# Reshaping a minibinder against a tautomerase-like protein

The surface this binder covers combines a largely hydrophobic helix near the target's C-terminus with neighbouring loops that offer backbone groups and acidic side chains. The target is a 4-oxalocrotonate tautomerase-like domain-containing protein from Streptosporangiales, and the 79-residue minibinder meets it through binder helices 1 and 3. All structures and binding effects described here are computed predictions, not measurements.

Target sequence: MPFVEVFAPHGALRADQRARLSEELVAEVMQVEGAPDTAAARSISWLVFQDVDAWSVGGRAVTADEPVRYLVRVSVPAGSLDDDQRAEMVRRVTAVLAKVDDDPDRLYAEPAAWVHIVEIQDGGWGAMGRVVRLPDIVNFVFEQPA

Starting binder: MEELSEEEREKRRRQAKAALKYLIRLAVDFMRKHGREAAEEFVDLVSDLIKSGTPYDEIIKIAMEFYKEYEKKREKKQQ

The two are predicted to dock like this:
């Protein structure tokens, strides 16, 4: 059940870059989380783009001729990841960004791409008009009868 | 007896790994909510199914049925 947000300046990403991010980020995030390879698991693995109109660094507005900066936020249910999985998440998300960026080496040389891993506390995730917990997730992603 | 392709064998290995990760998470969740004795019953059930060669998709089904039935029993005791 991951929710992925890709923050970048408005207009910074081409349609082909967005398509590649949508496919590859979701695939990598699902693998790190350990999701089963089911249509149900894919249907609740979401990615959105958050186009940002204004970006400030150190209190100064970023101009359009500066290199692109990214924030990728990955929200997962609490208990989904251990420390090794969090480290792997950061590595894989950065690697996918590097595949689409025009100057990928800078993503490793400078703090130009941030990855936030957000754990949603048990009881803090709703769907279908109710609170969704681990047993509900398991039944859904393994396509079990309700 | 049909031989599985390498792709199909790899898919089954991934599905088994995913199932095992979730079974571990369910056992931890079970311990937090219902205590050590309940978690040990859950683990014993899963262990016996693994030893018997039960497919992991069926293990998930049985484990979730056990989880549901255990919660029903607890609710009746509290009423």

Each round alters the incumbent, the best design so far, and is judged against it. Target residues are always labelled as such; all others belong to the binder.

## Round 1: M64L

M64L has a positive predicted effect and is kept. On helix 3, leucine rests against target P135, V138 and N139 just as methionine does, so its less flexible side chain may simply fit better. Elsewhere, K33 gains a salt bridge to target D122.

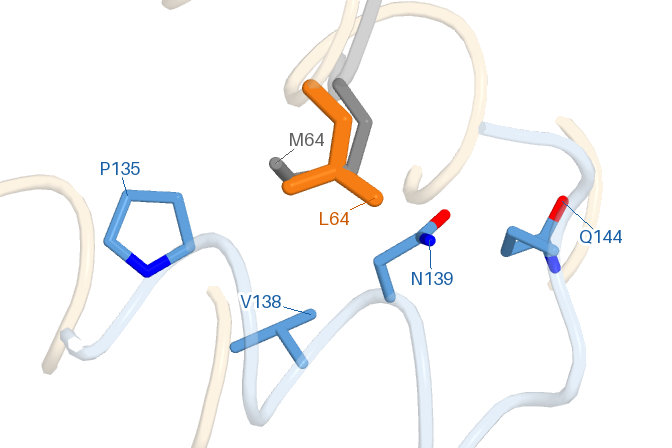
M64L beside target P135, V138 and N139, with the old side chain gray, the new one orange and target residues blue. Each close-up shows one of several predicted models, with close polar atoms joined by dashes; the description keeps to bonds found in a majority of the models.

## Round 2: K61R

The predicted effect of K61R is positive, giving a new incumbent. This helix 3 lysine has no stable target contact, and arginine only grazes target Q144. A new backbone hydrogen bond between D57 and target Q144 suggests an indirect benefit.

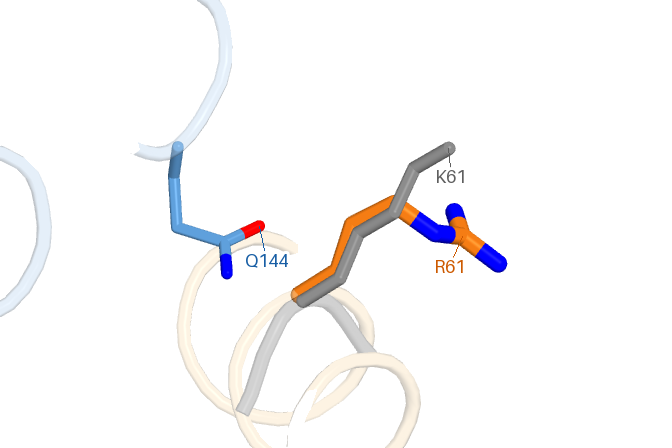
K61R near target Q144.

## Round 3: A19L+R32P

A19L+R32P is strongly negative in the prediction and is discarded. No reliable bound arrangement emerges. Leucine may crowd target F142, which A19 touches, and proline may disrupt helix 1 even though R32 has no lasting target contact. Either could be responsible.

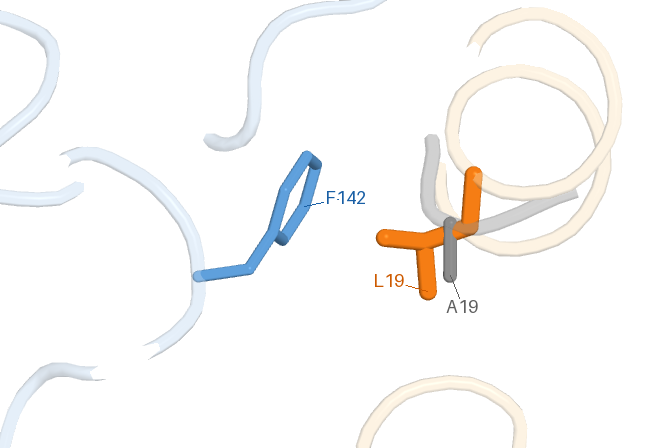
A19L beside target F142.

## Round 4: K33E+D57V

For K33E+D57V, the predicted effect is strongly negative, so the incumbent stays. The binder cannot be placed with confidence. K33, on helix 1, pairs with target D122, which glutamate would probably repel. Valine on helix 3 might also disturb the backbone hydrogen bond between D57 and target Q144.

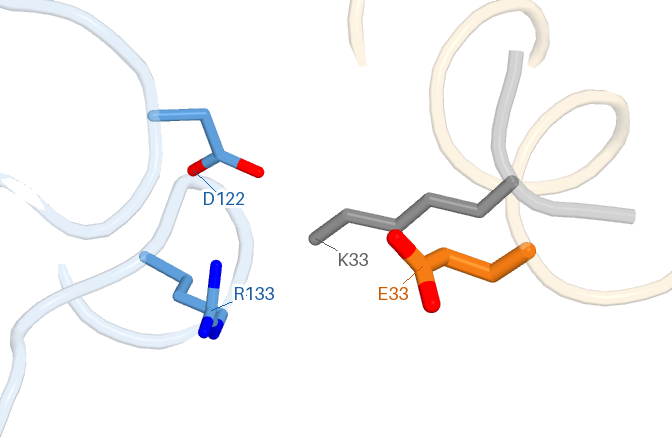
K33E with target D122 and R133.

## Round 5: Q15N

Q15N brings a positive predicted effect and is carried forward. The shorter amide on helix 1 keeps the hydrogen bond to the backbone of target D37 and adds packing against target P36 and D37, suggesting a snugger fit to this loop. K11 also gains contact with target D37, and Y56 with target F142.

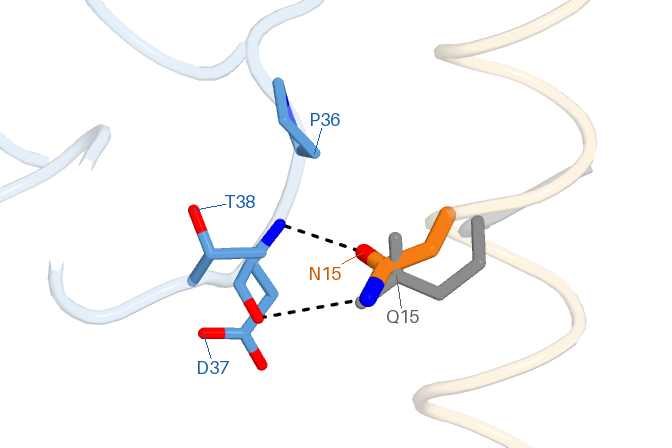
Q15N beside target P36, D37 and T38.

## Round 6: L64V

With L64V the predicted effect is negative, and leucine stays. Valine still touches target P135, V138 and N139, and K68 even gains a salt bridge to target D136, so the contacts do not explain the decline. Valine's smaller size or lower helix propensity might.

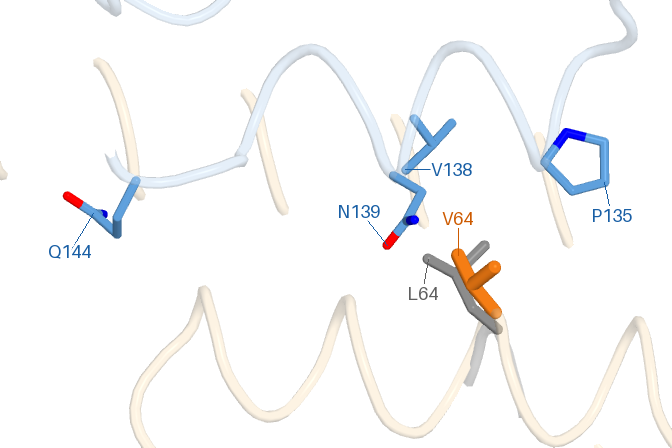
L64V against target P135, V138 and N139.

## Round 7: N15P+A18V

N15P+A18V has a strongly negative predicted effect and is dropped. Proline gives up asparagine's hold on target P36 and D37 and may distort helix 1. A turn away, valine keeps alanine's contact with target P36 but loses target F142. Their separate shares are unresolved here.

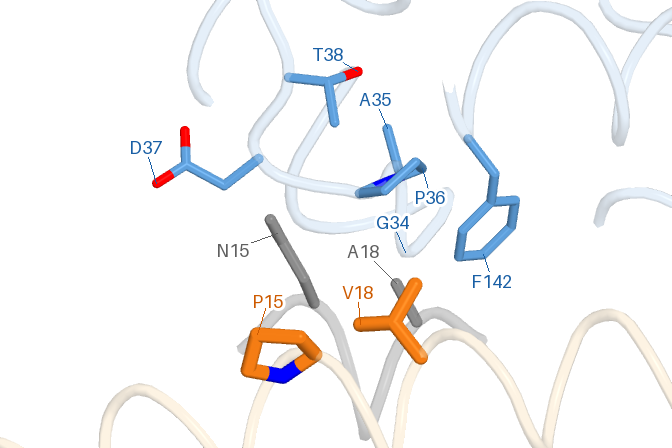
N15P+A18V near target P36, D37 and F142.

## Round 8: K21N+R25K

The prediction for K21N+R25K is positive, and both helix 1 substitutions join the incumbent. Where K21 merely brushes target G34, asparagine hydrogen-bonds to target Q85 and the backbone of target E33 and G34. At position 25, lysine trades arginine's hydrogen bonds with target G79 and S80 for bonds to target Q85 and the target S80 backbone, and no longer touches target L134. Neither substitution can be credited alone.

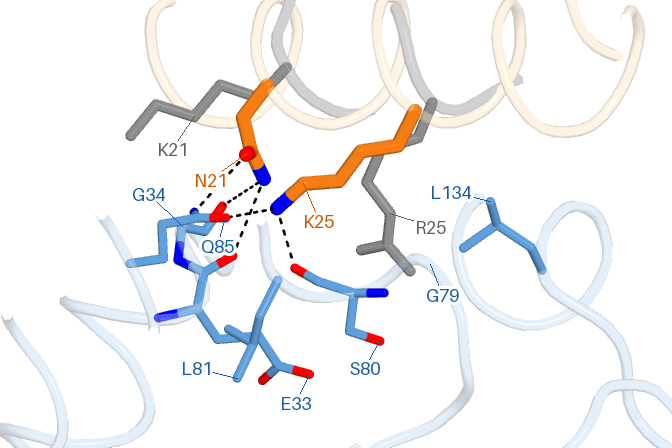
K21N+R25K among target E33, G34, G79, S80 and Q85.

## Round 9: M1L+R14H+K68W

M1L+R14H+K68W yields a positive predicted effect, and all three are kept. On helix 1, histidine gives up arginine's salt bridge to target D37, but lies against target P36 and D37 and hydrogen-bonds to the target A35 backbone. On helix 3, tryptophan reaches target P135 and N139, where lysine has no stable contact. Either gain could matter, while loop position 1 has no lasting target contact before or after.

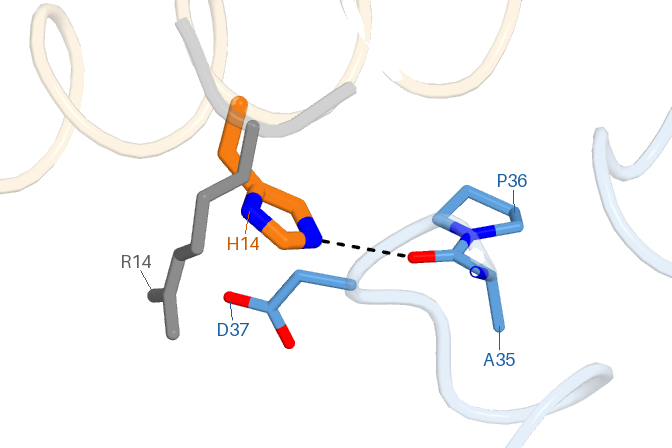
R14H beside target A35, P36 and D37.

## Round 10: Y67S

The predicted effect of Y67S is strongly negative, so tyrosine remains. Its ring on helix 3 rests on target P135, which serine scarcely reaches. Aromatic rings pair well with proline, and losing that cover probably drives the decline. N21 and K25 also lose some hydrogen bonds.

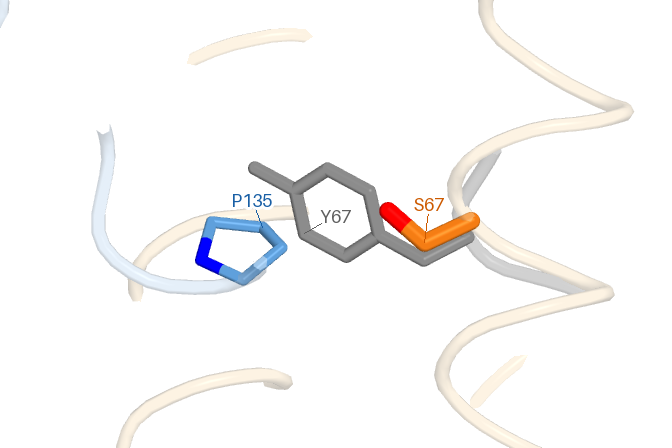
Y67S next to target P135.

## Round 11: A18V

On its own, A18V is negative in the prediction and is not kept. Alanine sits against target P36 and F142, whereas valine contacts target G34, A35 and P36, and N21 loses its hydrogen bonds. The extra bulk plausibly changes how helix 1 seats against the loop.

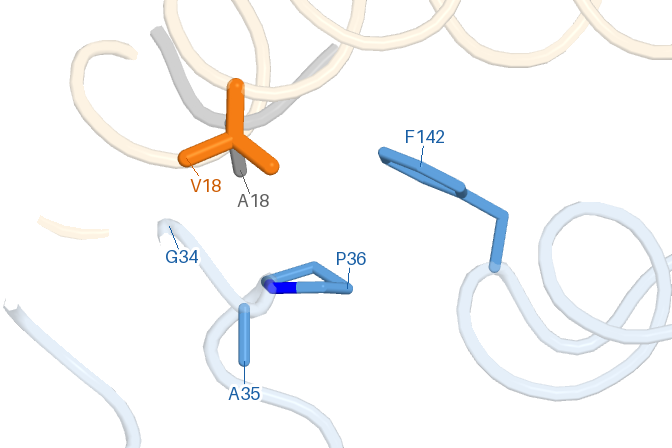
A18V with target G34, A35, P36 and F142.

## Round 12: K11R+K25W+L26Y

K11R+K25W+L26Y produces a strongly negative predicted effect and is set aside. There is no dependable model of the complex. In the incumbent's helix 1, K11 touches target D37, K25 bonds to target E33, S80 and Q85, and L26 nestles against target L134, P135 and V138. The new aromatic rings may overcrowd this face, but the cause is not isolated.

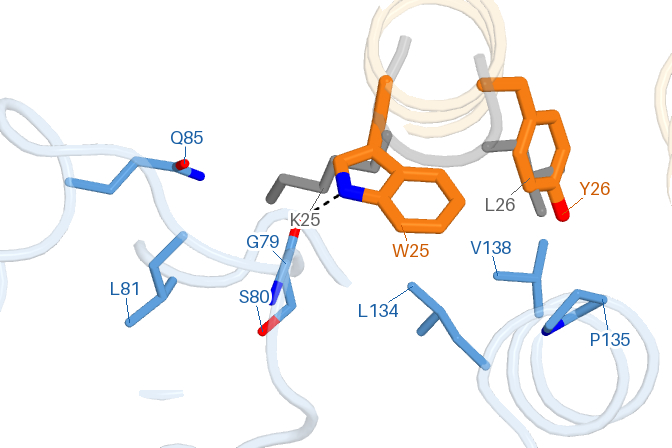
K25W+L26Y near target S80, Q85, L134, P135 and V138.

## Round 13: K25L

K25L is about neutral in the prediction, and the incumbent keeps lysine. Leucine still lies against target S80, but positions 25 and 21 both lose their hydrogen bonds to the target. These bonds may be worth little overall, perhaps because polar groups must shed water to form them.

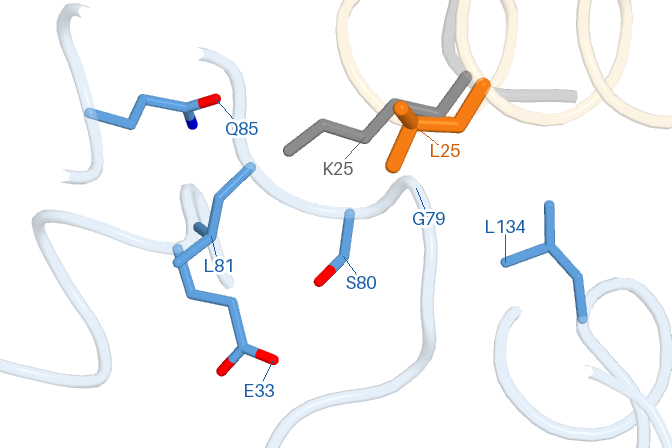
K25L among target E33, S80 and Q85.

## Round 14: Y22N+R61M

For Y22N+R61M the prediction is strongly negative, and neither is kept. The binder's placement becomes uncertain. Y22, on helix 1, hydrogen-bonds to target E33 and spans target L134, V138 and F142, a reach asparagine lacks. That seems the likelier cause, since R61 only skims target Q144, although Y22N is not tested alone.

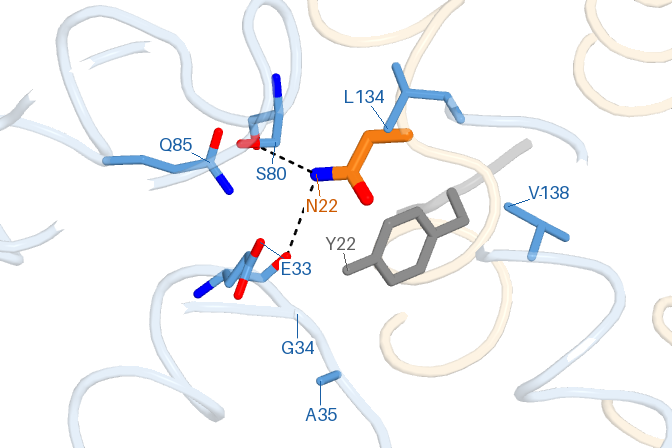
Y22N with target E33, L134 and V138.

## Round 15: N21H+K25T+I60Q

N21H+K25T+I60Q has a strongly negative predicted effect, leaving the incumbent unchanged. Histidine retains hydrogen bonds to target E33 and Q85, but threonine hardly reaches target G79, S80 and L134. On helix 3, glutamine loses isoleucine's contact with target Q144 and sets a polar amide against target V138 and F142. Poorer packing at positions 25 and 60 may contribute.

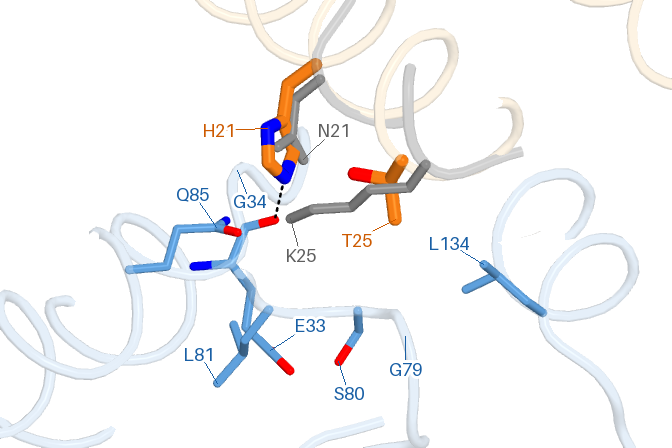
N21H+K25T near target E33, G34, S80 and Q85.

## Round 16: A18I+R61H

The predicted effect of A18I+R61H is strongly negative, and the pair is rejected. Isoleucine keeps alanine's partners and adds target G34, but H14 loses its contacts with target A35, P36 and D37, again suggesting too much bulk at position 18. H61 also lacks arginine's faint contact with target Q144.

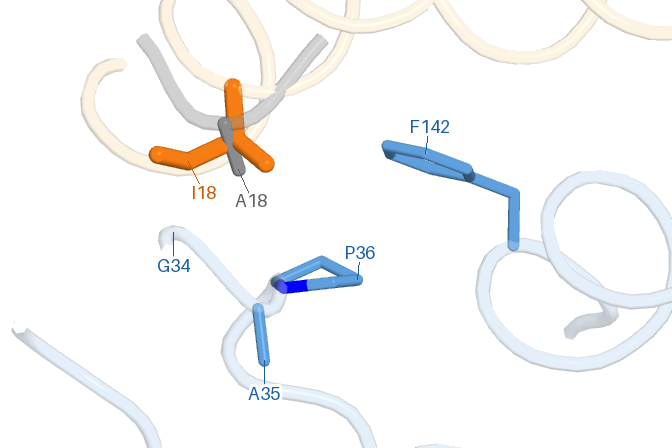
A18I beside target G34, A35, P36 and F142.

## Round 17: N15K+L64Y

N15K+L64Y comes out strongly negative in the prediction and is discarded. Lysine leaves target P36 and D37 and only grazes target F142. Tyrosine keeps target P135 and N139 but loses target V138, perhaps being too large for leucine's place. Both sites may contribute.

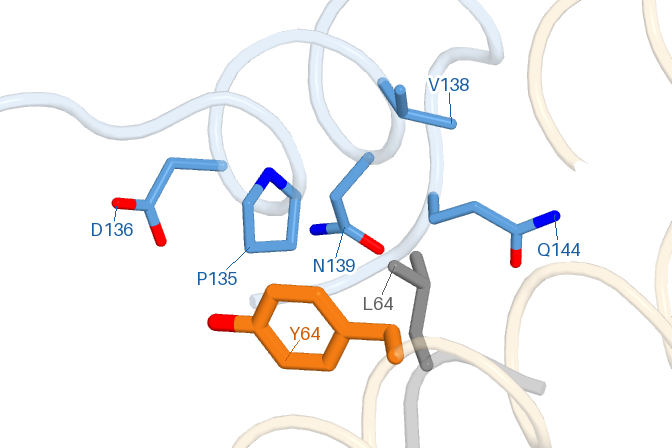
L64Y near target P135, V138 and N139.

## Round 18: N15E

N15E has a negative predicted effect, so asparagine stays. Glutamate loses the packing and backbone hydrogen bond at target P36 and D37, plausibly because it is longer and repelled by that aspartate. K11, H14 and Y56 also lose packing contacts.

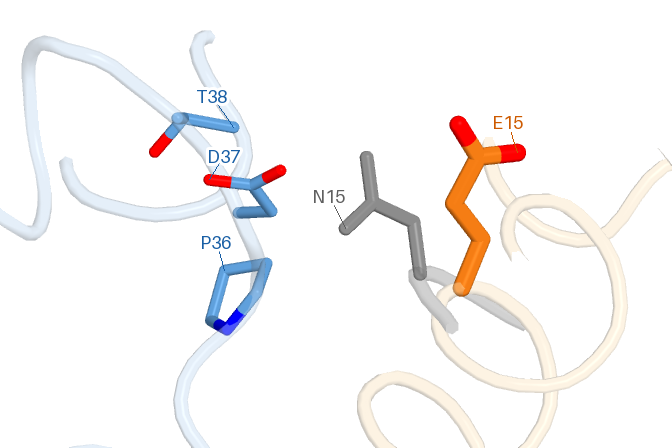
N15E beside target P36, D37 and T38.

## The final design

The best design is the incumbent from round 9, carrying M1L+R14H+Q15N+K21N+R25K+K61R+M64L+K68W. Relative to the start, the predicted effect is strongly positive, and the interface is modelled with confidence.

Final binder: LEELSEEEREKRRHNAKAALNYLIKLAVDFMRKHGREAAEEFVDLVSDLIKSGTPYDEIIRIALEFYWEYEKKREKKQQ

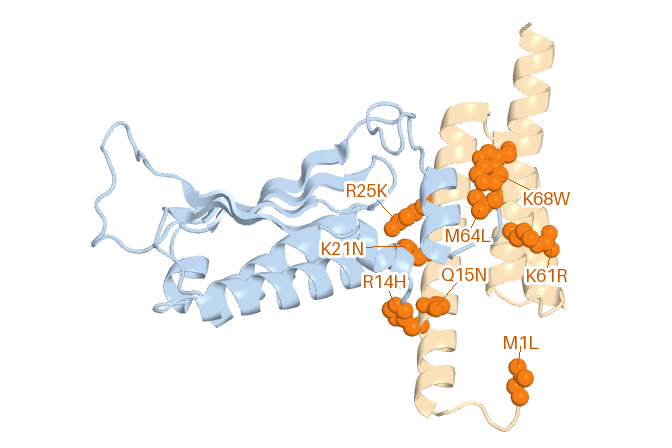
The final complex, with the target pale blue, the binder pale orange and side chains that differ from the start as orange spheres.

## What this target wants from a binder

The predictions favor well-fitted hydrophobic cover over target L134, P135, V138 and F142, supplied by Y22, L26, I60, L64, Y67 and W68. Single substitutions support leucine over methionine or valine at position 64, and tyrosine over serine at 67. Evidence for the others comes from contacts and combined substitutions.

Along the target loop from G34 to D37, the predictions favor a short, neutral amide at binder position 15 and a small alanine at 18, with H14 alongside. N21 and K25 add hydrogen bonds, though leucine serves about equally at 25. At the edge, arginine is preferred to lysine at 61, and K33 complements target D122.

The predictions argue against extra bulk at position 18, an acid at 15 and loss of the ring at 67. Less directly, they also disfavor proline within helix 1, charge reversal at 33, larger side chains at 19 or 26, and polar amides at 22 or 60.